Engineer: The target is the alanine racemase C-terminal domain-containing protein, a bacterial protein that may be shown here as a single domain.
Target sequence: MNFKGQIIQIRDLPDNTPVSYGRTYFTKGTQRIAVLSAGYGDGLPRSMSNRGKVLIQGKRVDIVGRVCMNMTMCDVSGVRDAMPGSEVVFLGSQGKETITGDDVASWTETISYEIFCSLGVGKRKEYVG
Starting binder sequence: GPLEFMKRMPEDYSPEDALSLLYFYYPDFDEDDDDDDDEDVREAKEFYRKRKAEYERRRREQQ

This is the structural model for those sequences.
């Protein structure tokens, strides 16, 4: 089962910038922050906020800030080739890396069956920017 | 620009999406203080406030 999206936009954010909403995460120094094309309205668990990871360019990348209804943000400081349009894997494989239902379940403190039901029929992929 | 990006969001997107984009594009953004806002920031705040009001209205109508 795969759930994928894209990077919508990337910006370097200065130190101590709130990421997403609710002020649950602030940048630590300048960080490269990407906006991703999926949120909890697409089935991504809100509890991935500040806990989950995604795959970009075959690397595990931290979700930072709260998962929004239609988008999620992550720290791509360690992924130099990331750019708008880059593939993002929320569940499934990219290169040699894999994010499984059990990985997502562990980050969200639930069971993998709920994750598969939540993500349902595959990724939602309407490009907005 | 960021306002064009926000306008392309479907009307049923939550106001949290718009607020998150305001912080993303305007790191010094202050939701409650308009005094020194540039025109771009003022327009983006106005759009966010309208989207929030419309979202809350639709939510009440669904209950």
């Amino acid at each position: 089962m795969n759930f994928k999206g894209q990077i919508i936009q990337i910006r370097d954010l200065p130190d101590n910038t709130p990421v997403s909403y609710g002020r649950t995460y602030f940048t630590k120094g300048t960080q490269r922050i990407a906006v991703l094309s999926a949120g909890y309205g697409d089935g991504l668990p809100r509890s991935m906020s500040n806990r989950g990871k995604v795959l970009i360019q075959g690397k595990r990348v931290d979700i930072v800030g709260r998962v929004c209804m239609n988008m999620t943000m992550c720290d791509v400081s360690g992924v130099r080739d990331a750019m708008p349009g880059s593939e993002v894997v929320f569940l499934g494989s990219q290169g040699k890396e894999t994010i499984t239902g059990d990985d997502v379940a562990s980050w969200t403190e639930t069971i993998s069956y709920e994750i598969f039901c939540s993500l349902g029929v595959g990724k939602r992929k309407e490009y907005v920017g | 620009g960021p306002l064009e990006f926000m306008k392309r969001m479907p009307e049923d997107y939550s106001p949290e999406d718009a607020l998150s984009l305001l912080y993303f594009y305007y790191p010094d953004f202050d939701e409650d203080d308009d005094d020194d806002d540039d025109e771009d920031v003022r327009e983006a705040k106005e759009f966010y406030r309208k989207r929030k009001a419309e979202y809350e209205r639709r939510r009440r109508e669904q209950q």
Every structure and every binding outcome we discuss is computed by a model, not measured, so none of it should be taken as an experimental result.

Engineer: The first candidate changes two binder residues: serine 20 to valine in helix 2, and proline 27 to leucine in the loop after it. How do you rate the pair as a modification to the binder's binding?

Analyst: Harmful, most likely, so the starting design stays the current lead. There, the binder's Ser20 hydrogen-bonds to the target's Ser20 and to the backbone of the target's Tyr21, while the binder's Pro27 rests against the target's Pro14. The model settles on no reliable placement for the variant, so its new contacts can't be read. One plausible reason is that valine cannot make serine's hydrogen bonds, but the two mutations aren't separated.

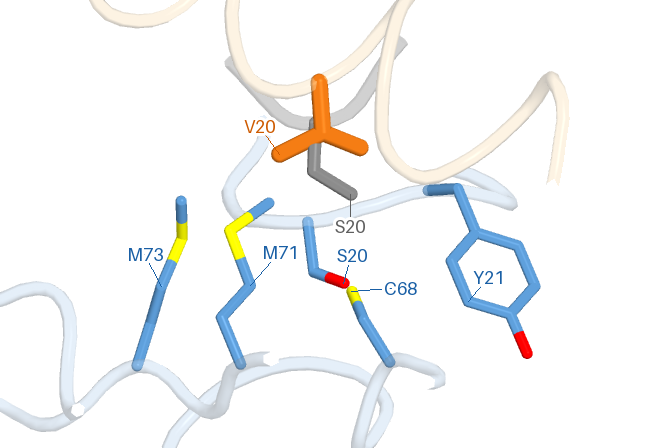
Close-up of serine 20 to valine, with the old side chain in gray, the new one in orange, and the target's Ser20, Tyr21, Cys68, Met71 and Met73 in blue. These views use one predicted model apiece and draw its polar contacts as dashes; the text counts only contacts that most of the models share.

Engineer: The next candidate has glutamate 16 to serine, in helix 2, and proline 27 to methionine. Were the binder to carry both, how would it fare against the target relative to the current lead?

Analyst: Likely worse, so neither is kept. In the lead, the binder's Glu16 lies against the target's Tyr21, and Pro27 again covers the target's Pro14. Serine is much shorter than glutamate and may reach Tyr21 less well. That is only an inference, because this variant has no dependable predicted pose either.

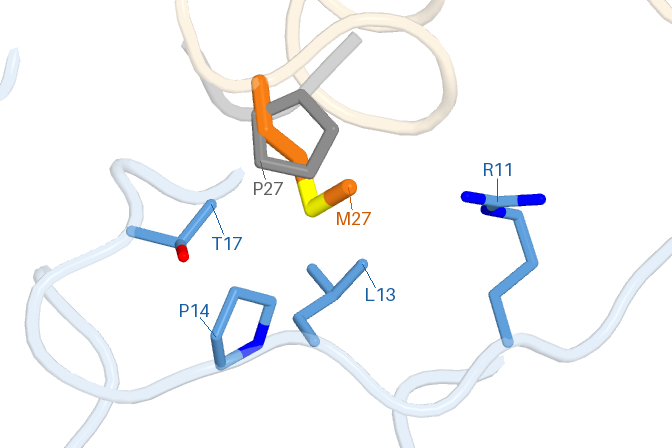
Close-up of proline 27 to methionine, with the target's Arg11, Leu13, Pro14 and Thr17.

Engineer: Now glutamate 16 to leucine with proline 27 to valine. What does this pair do to the strength of the complex?

Analyst: It weakens it, by prediction, and the lead is unchanged. Yet Leu16 still packs against the target's Tyr21, and Val27 still meets the target's Pro14. Elsewhere, the binder's Asp17 gains contact with the target's Met69, while its Phe24 loses the target's Leu13. These small shifts don't clearly explain the result.

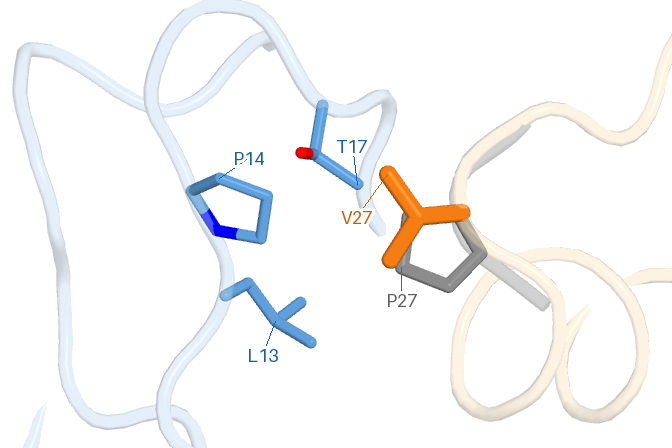
Close-up of proline 27 to valine, with the target's Leu13, Pro14 and Thr17.

Engineer: This candidate has four mutations: methionine 9 to arginine and aspartate 12 to asparagine in the loop, then glutamate 16 to alanine and leucine 21 to methionine in helix 2. True or false: together they would cost the binder some of its binding to the target?

Analyst: False; binding is predicted to hold at about the same level. With no gain, the set is not carried forward. Arg9, like Met9, has no steady contact. Asn12 gains a hydrogen bond from its own backbone to the target's Asn70. Ala16 still touches the target's Tyr21, and Met21 keeps the target's Met71 while adding Val35. Against that, the binder's Ser20 loses its bond to the Tyr21 backbone and Pro27 loses the target's Pro14. Gains and losses may roughly cancel.

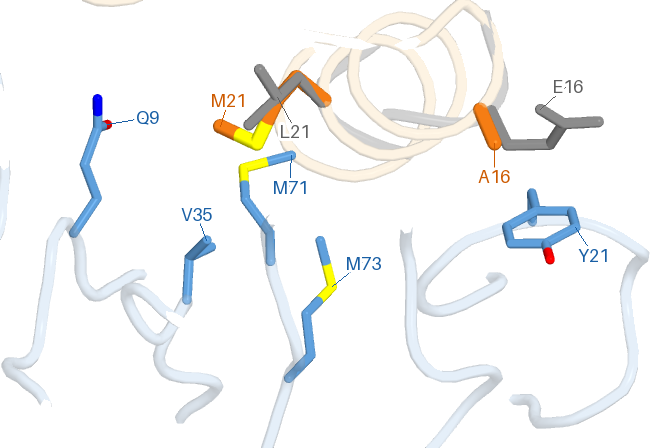
Close-up of leucine 21 to methionine and glutamate 16 to alanine, with the target's Gln9, Tyr21, Val35, Met71 and Met73.

Engineer: Next come arginine 8 to isoleucine, in helix 1, and phenylalanine 24 to leucine, in helix 2. How would you describe their impact on binding?

Analyst: Negative, most likely, and by a wide margin; the lead stays. Arg8 has no steady target contact, but Phe24 is central. It packs on the target's Gln9, Ile10, Arg11, Leu13, Ile33, Val35 and Met73, and its backbone hydrogen-bonds to Arg11. Leucine lacks the aromatic ring and probably fills that site less well. The variant's pose is too uncertain to check this, and the mutations come as a pair.

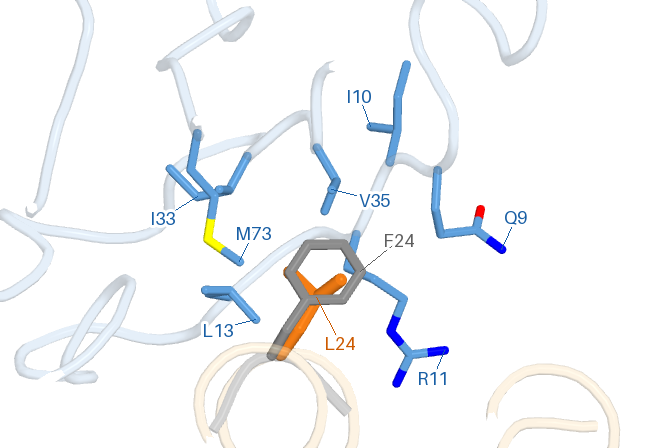
Close-up of phenylalanine 24 to leucine, with the target's Gln9, Ile10, Arg11, Leu13, Ile33, Val35 and Met73.

Engineer: The same position again: phenylalanine 24 to tyrosine, with aspartate 12 to alanine. Do they confer improved recognition of the target?

Analyst: No; recognition is predicted to be about the same, so the lead keeps Phe24 and Asp12. Tyr24 holds nearly all of the packing and the backbone bond to Arg11. Its side chain also hydrogen-bonds to the backbone of the target's Gln9, Ile10, Arg11 and Ile33. Ala12 gains a backbone hydrogen bond to the target's Asn70. Keeping an aromatic ring may be what preserves binding, though the added bonds bring no predicted benefit.

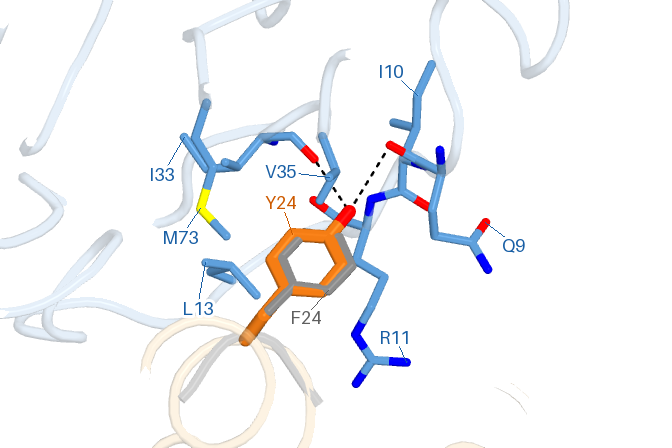
Close-up of phenylalanine 24 to tyrosine, with the target's Gln9, Ile10, Arg11, Leu13, Ile33, Val35 and Met73.

Engineer: Now serine 14 to proline, in the loop before helix 2, and serine 20 to alanine. How do you rate the pair?

Analyst: Beneficial, most likely. The current lead now carries Pro14 and Ala20. The binder's Ser14 only grazes the target's Tyr40 and Met69, whereas Pro14 packs on Met69. Ala20 gives up serine's hydrogen bonds but still sits against the target's Ser20. The binder's Tyr13 also gains a hydrogen bond to the target's Asn70. Proline's larger nonpolar surface may suit Met69, but the pair can't be split.

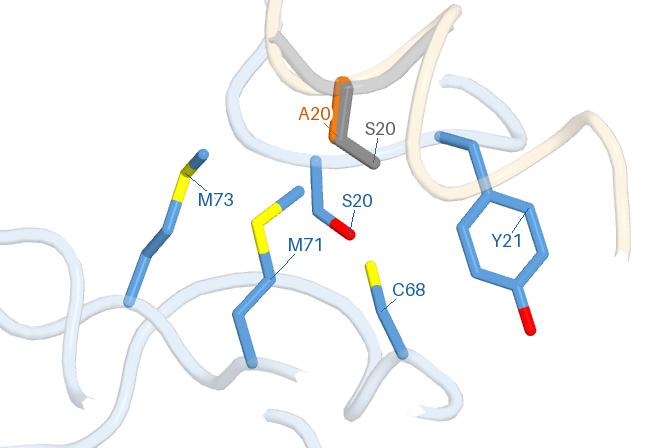
Close-up of serine 20 to alanine, with the target's Ser20, Tyr21, Cys68, Met71 and Met73.

Engineer: On that lead, take glutamate 16 to arginine and tyrosine 25 to asparagine, both in helix 2. How would the binder fare relative to it?

Analyst: Likely far worse, so both are dropped. Glu16 packs on the target's Tyr21, and Tyr25 packs on the target's Arg11. Asparagine is small and has no ring to lay against Arg11, which may contribute. No reliable pose emerges, and arginine's share can't be told apart.

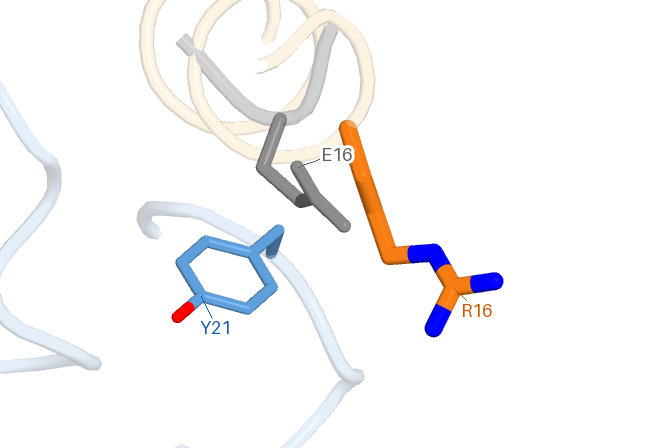
Close-up of glutamate 16 to arginine, laid onto the earlier design's pose, with the target's Tyr21.

Engineer: What do glutamate 16 to aspartate and alanine 20 to leucine do to the strength of the complex?

Analyst: They weaken it, by prediction, and the lead stands. On contacts alone, that is surprising. Asp16 keeps the target's Tyr21, adds Tyr40 and Cys68, and hydrogen-bonds to Tyr40 and the Met69 backbone. Leu20 keeps the target's Ser20 and reaches Val35, Cys68, Met71 and Met73. The binder's Tyr13 does lose its bond to Asn70, and Phe24 loses Leu13. The contacts don't settle why the balance is unfavorable.

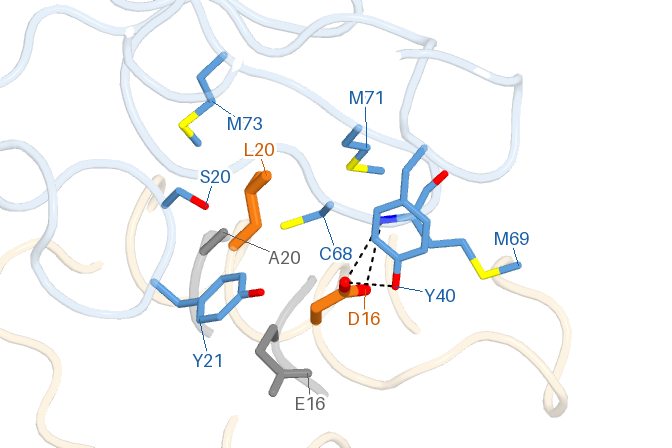
Close-up of alanine 20 to leucine and glutamate 16 to aspartate, with the target's Ser20, Tyr21, Tyr40, Cys68, Met69, Met71 and Met73.

Engineer: True or false: leucine 21 to isoleucine with phenylalanine 24 to leucine would cost the binder some of its binding to the target?

Analyst: True, binding is predicted to be lost, and the lead is unchanged. Ile21 still packs on the target's Met71. Leu24 keeps Arg11, Leu13, Ile33 and Val35 but loses the target's Gln9, Ile10 and Met73. The smaller, ringless side chain probably covers less of the site, though Ile21 may also play a part.

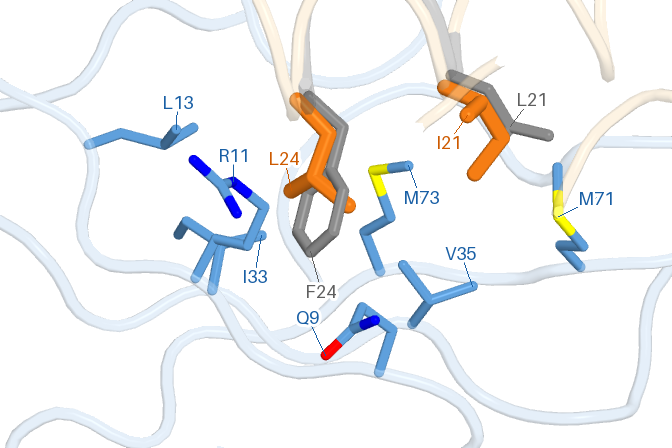
Close-up of phenylalanine 24 to leucine and leucine 21 to isoleucine, with the target's Gln9, Arg11, Leu13, Ile33, Val35, Met71 and Met73.

Engineer: Four helix 2 mutations next: glutamate 16 to valine, aspartate 17 to serine, leucine 19 to tyrosine and tyrosine 25 to glutamine. How would you describe their impact on binding?

Analyst: Strongly negative, most likely; none is kept. In the lead, the binder's Asp17 hydrogen-bonds to Asn70 and to the backbone of Met69 and Asn70, all on the target. Serine is shorter and uncharged, so it may not replace those bonds. Glu16 and Tyr25 lose their original side chains too, while Leu19 only brushes the target's Tyr21. With no trustworthy pose, the damage can't be assigned.

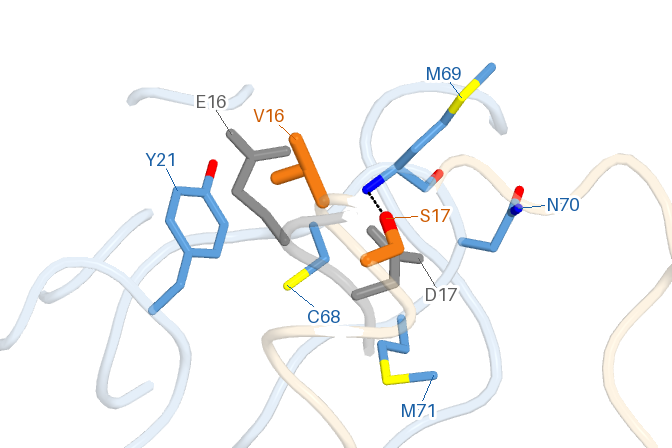
Close-up of aspartate 17 to serine and glutamate 16 to valine, with the target's Tyr21, Cys68, Met69, Asn70 and Met71.

Engineer: Do glutamate 16 to isoleucine and aspartate 17 to asparagine confer improved recognition of the target?

Analyst: No, recognition is predicted to worsen greatly, and the lead holds. Asparagine is close to aspartate in size but lacks its negative charge, which may matter for the hydrogen bonds to the target's Met69 and Asn70. Isoleucine replaces the residue on the target's Tyr21 at the same time, and the pose is again unreliable.

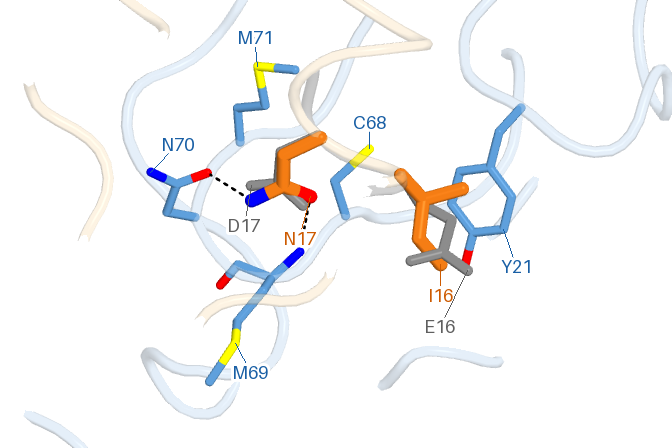
Close-up of aspartate 17 to asparagine and glutamate 16 to isoleucine, with the target's Tyr21, Cys68, Met69, Asn70 and Met71.

Engineer: This candidate has alanine 18 to phenylalanine and tyrosine 25 to phenylalanine in helix 2, plus aspartate 32 to asparagine and aspartate 36 to tyrosine in the loop beyond. How do you rate the set?

Analyst: Beneficial, most likely, and all four join the current lead. Only position 25 touches the target: Phe25 keeps Arg11, adds Gln9, and gains a backbone hydrogen bond to Arg11. Phenylalanine is less polar than tyrosine, which may favor this packing. Positions 18, 32 and 36 have no steady contact before or after, but their contribution can't be excluded.

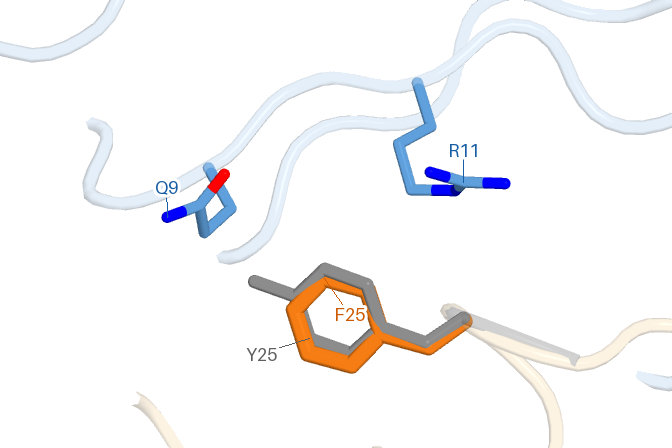
Close-up of tyrosine 25 to phenylalanine, with the target's Gln9 and Arg11.

Engineer: Were the binder to carry tyrosine 23 to aspartate and phenylalanine 24 to isoleucine, how would it fare?

Analyst: Likely far worse than the current lead, which stays. Tyr23 packs on the target's Pro18, and Asp23 makes only fleeting contacts around it. Ile24 loses the target's Gln9, Ile10 and Leu13, along with the backbone bond to Arg11. Both mutations remove an aromatic ring from a nonpolar contact, a likely but unseparated cause.

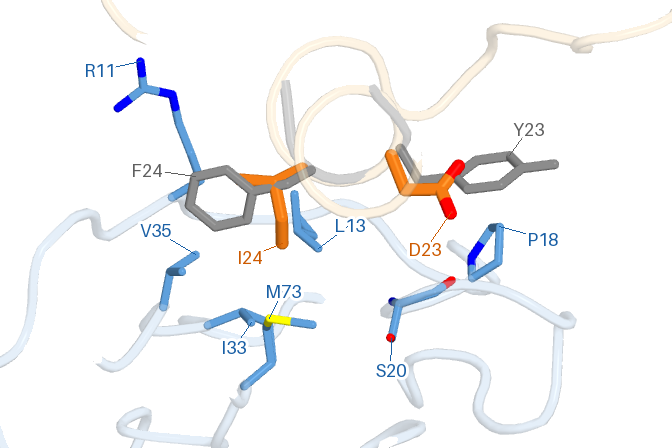
Close-up of phenylalanine 24 to isoleucine and tyrosine 23 to aspartate, with the target's Arg11, Leu13, Pro18, Ser20, Ile33, Val35 and Met73.

Engineer: A single mutation now: tyrosine 13 to alanine, in the loop before helix 2. What does it do to the strength of the complex?

Analyst: It strengthens it, by prediction, and Ala13 enters the current lead. Tyr13 packs on the target's Asn70, which Ala13 hardly reaches. The binder's Met9 and Pro10 move onto Asn70 instead. The smaller side chain may make room for them.

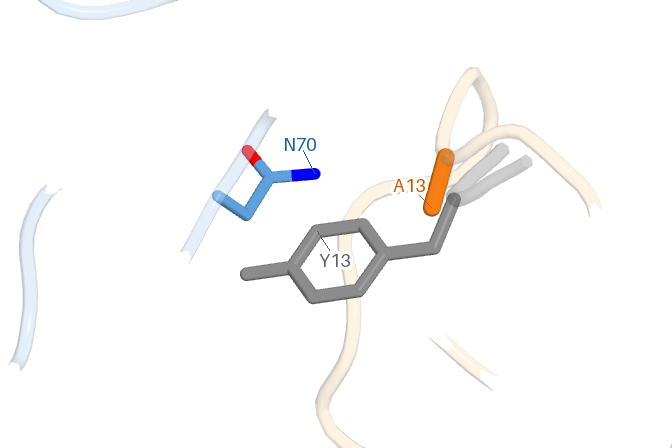
Close-up of tyrosine 13 to alanine, with the target's Asn70.

Engineer: True or false: proline 2 to alanine, in helix 1, and methionine 9 to leucine, in the loop, would cost the binder some of its binding?

Analyst: False; it is predicted to gain binding, and both become part of the current lead. Position 2 has no steady contact either way. Met9 packs on the target's Asn70, while Leu9 packs on the target's Met71, where the binder's Asp17 also regains contact. A nonpolar leucine plausibly suits methionine, though the pair isn't separated.

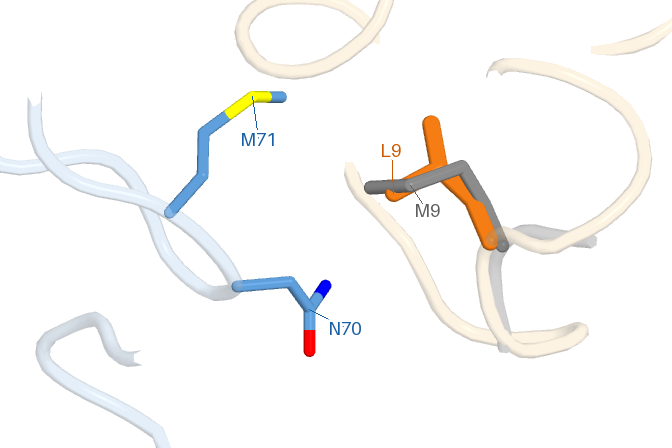
Close-up of methionine 9 to leucine, with the target's Asn70 and Met71.

Engineer: Back to position 13, alone: alanine 13 to histidine. How would you describe its impact on binding?

Analyst: Strongly negative, most likely, so Ala13 stays. His13 does pack on and hydrogen-bond to the target's Asn70. But the binder's Pro10 loses Asn70, and its Phe25 loses the target's Gln9. The bulkier side chain may crowd its neighbors, and its own new bond doesn't make up for that in the prediction.

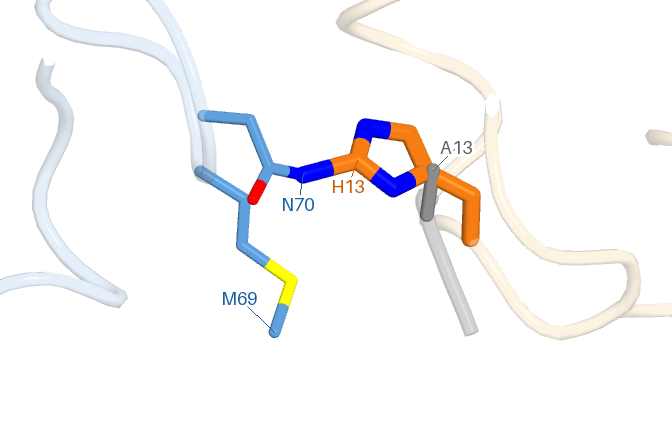
Close-up of alanine 13 to histidine, with the target's Met69 and Asn70.

Engineer: Do alanine 13 to leucine, aspartate 17 to tyrosine, leucine 21 to isoleucine and phenylalanine 25 to threonine together confer improved recognition?

Analyst: No, recognition is predicted to worsen greatly, and the lead is untouched. Tyrosine lacks the acidic group Asp17 uses on the target's Met69 and Asn70, and threonine lacks the ring Phe25 sets against Gln9 and Arg11. Either could contribute, but four simultaneous changes and an unreliable pose leave the cause open.

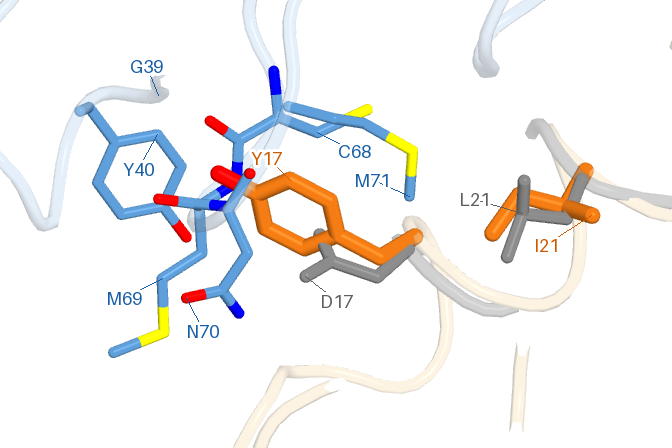
Close-up of aspartate 17 to tyrosine and leucine 21 to isoleucine, laid onto the earlier design's pose, with the target's Gly39, Tyr40, Cys68, Met69, Asn70 and Met71.

Engineer: And alanine 20 to methionine with phenylalanine 25 to tyrosine: how do you rate them?

Analyst: Harmful, most likely; neither is adopted. Met20 adds the target's Val35, Cys68, Met71 and Met73 to Ser20. Tyr25 keeps Arg11 but loses Gln9, and the binder's Phe5 loses Gln9 as well. The more polar tyrosine may suit this spot less, but the pair doesn't show which mutation dominates.

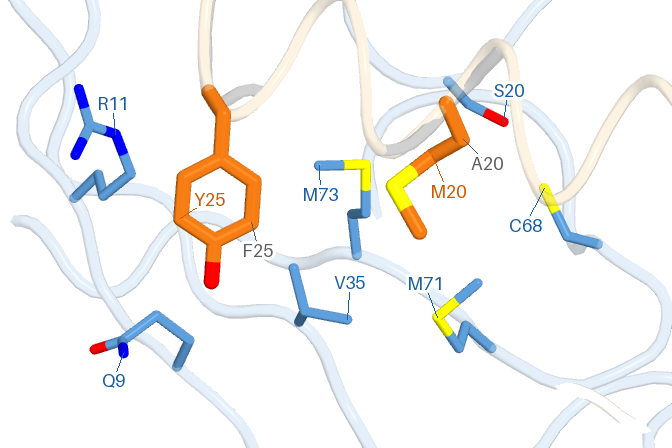
Close-up of alanine 20 to methionine and phenylalanine 25 to tyrosine, with the target's Gln9, Arg11, Ser20, Val35, Cys68, Met71 and Met73.

Engineer: Which design is the overall best?

Analyst: The lead that took in alanine 2 and leucine 9, on top of alanine 13, proline 14, phenylalanine 18, alanine 20, phenylalanine 25, asparagine 32 and tyrosine 36. It is predicted to bind far better than the starting design.
Final binder sequence: GALEFMKRLPEDAPPEDFLALLYFFYPDFDENDDDYDDEDVREAKEFYRKRKAEYERRRREQQ

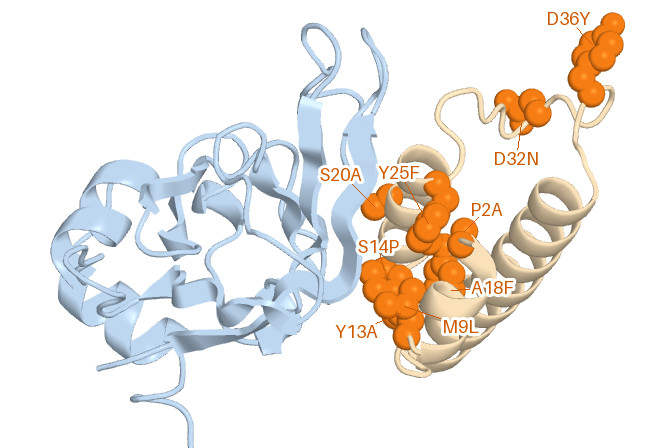
The whole final complex, with the target in pale blue, the binder in pale orange, and side chains that differ from the start as orange spheres.

Engineer: What does this target want from a binder?

Analyst: The predictions favor an aromatic residue at binder position 24, against the target's Gln9, Ile10, Arg11, Ile33, Val35 and Met73. Phenylalanine and tyrosine hold up there, while every candidate with leucine or isoleucine does worse. Beside it, phenylalanine is favored at position 25 over tyrosine, and small or polar replacements go with large losses. Tyr23, on the target's Pro18, looks worth keeping.

Position 17 favors aspartate, for its hydrogen bonds around the target's Met69 and Asn70. Serine, asparagine and tyrosine all appear in much weaker candidates, though never alone.

Position 13 gives the clearest lesson, since two mutations there are tested singly: alanine is favored over both tyrosine and histidine. Position 20 also seems to prefer alanine, as larger side chains gain contacts without predicted benefit. Leucine at 9 and proline at 14 fit the nonpolar surface of Met71 and Met69, though each arrives with a partner.

More tentatively, keep Glu16, Leu21 and Pro27. Alanine at 16 and methionine at 21 are tolerated in one combined set, but no replacement at these three positions appears in an improved candidate. Above all, avoid judging a mutation by added contacts alone: several candidates gain them and are still predicted to bind worse.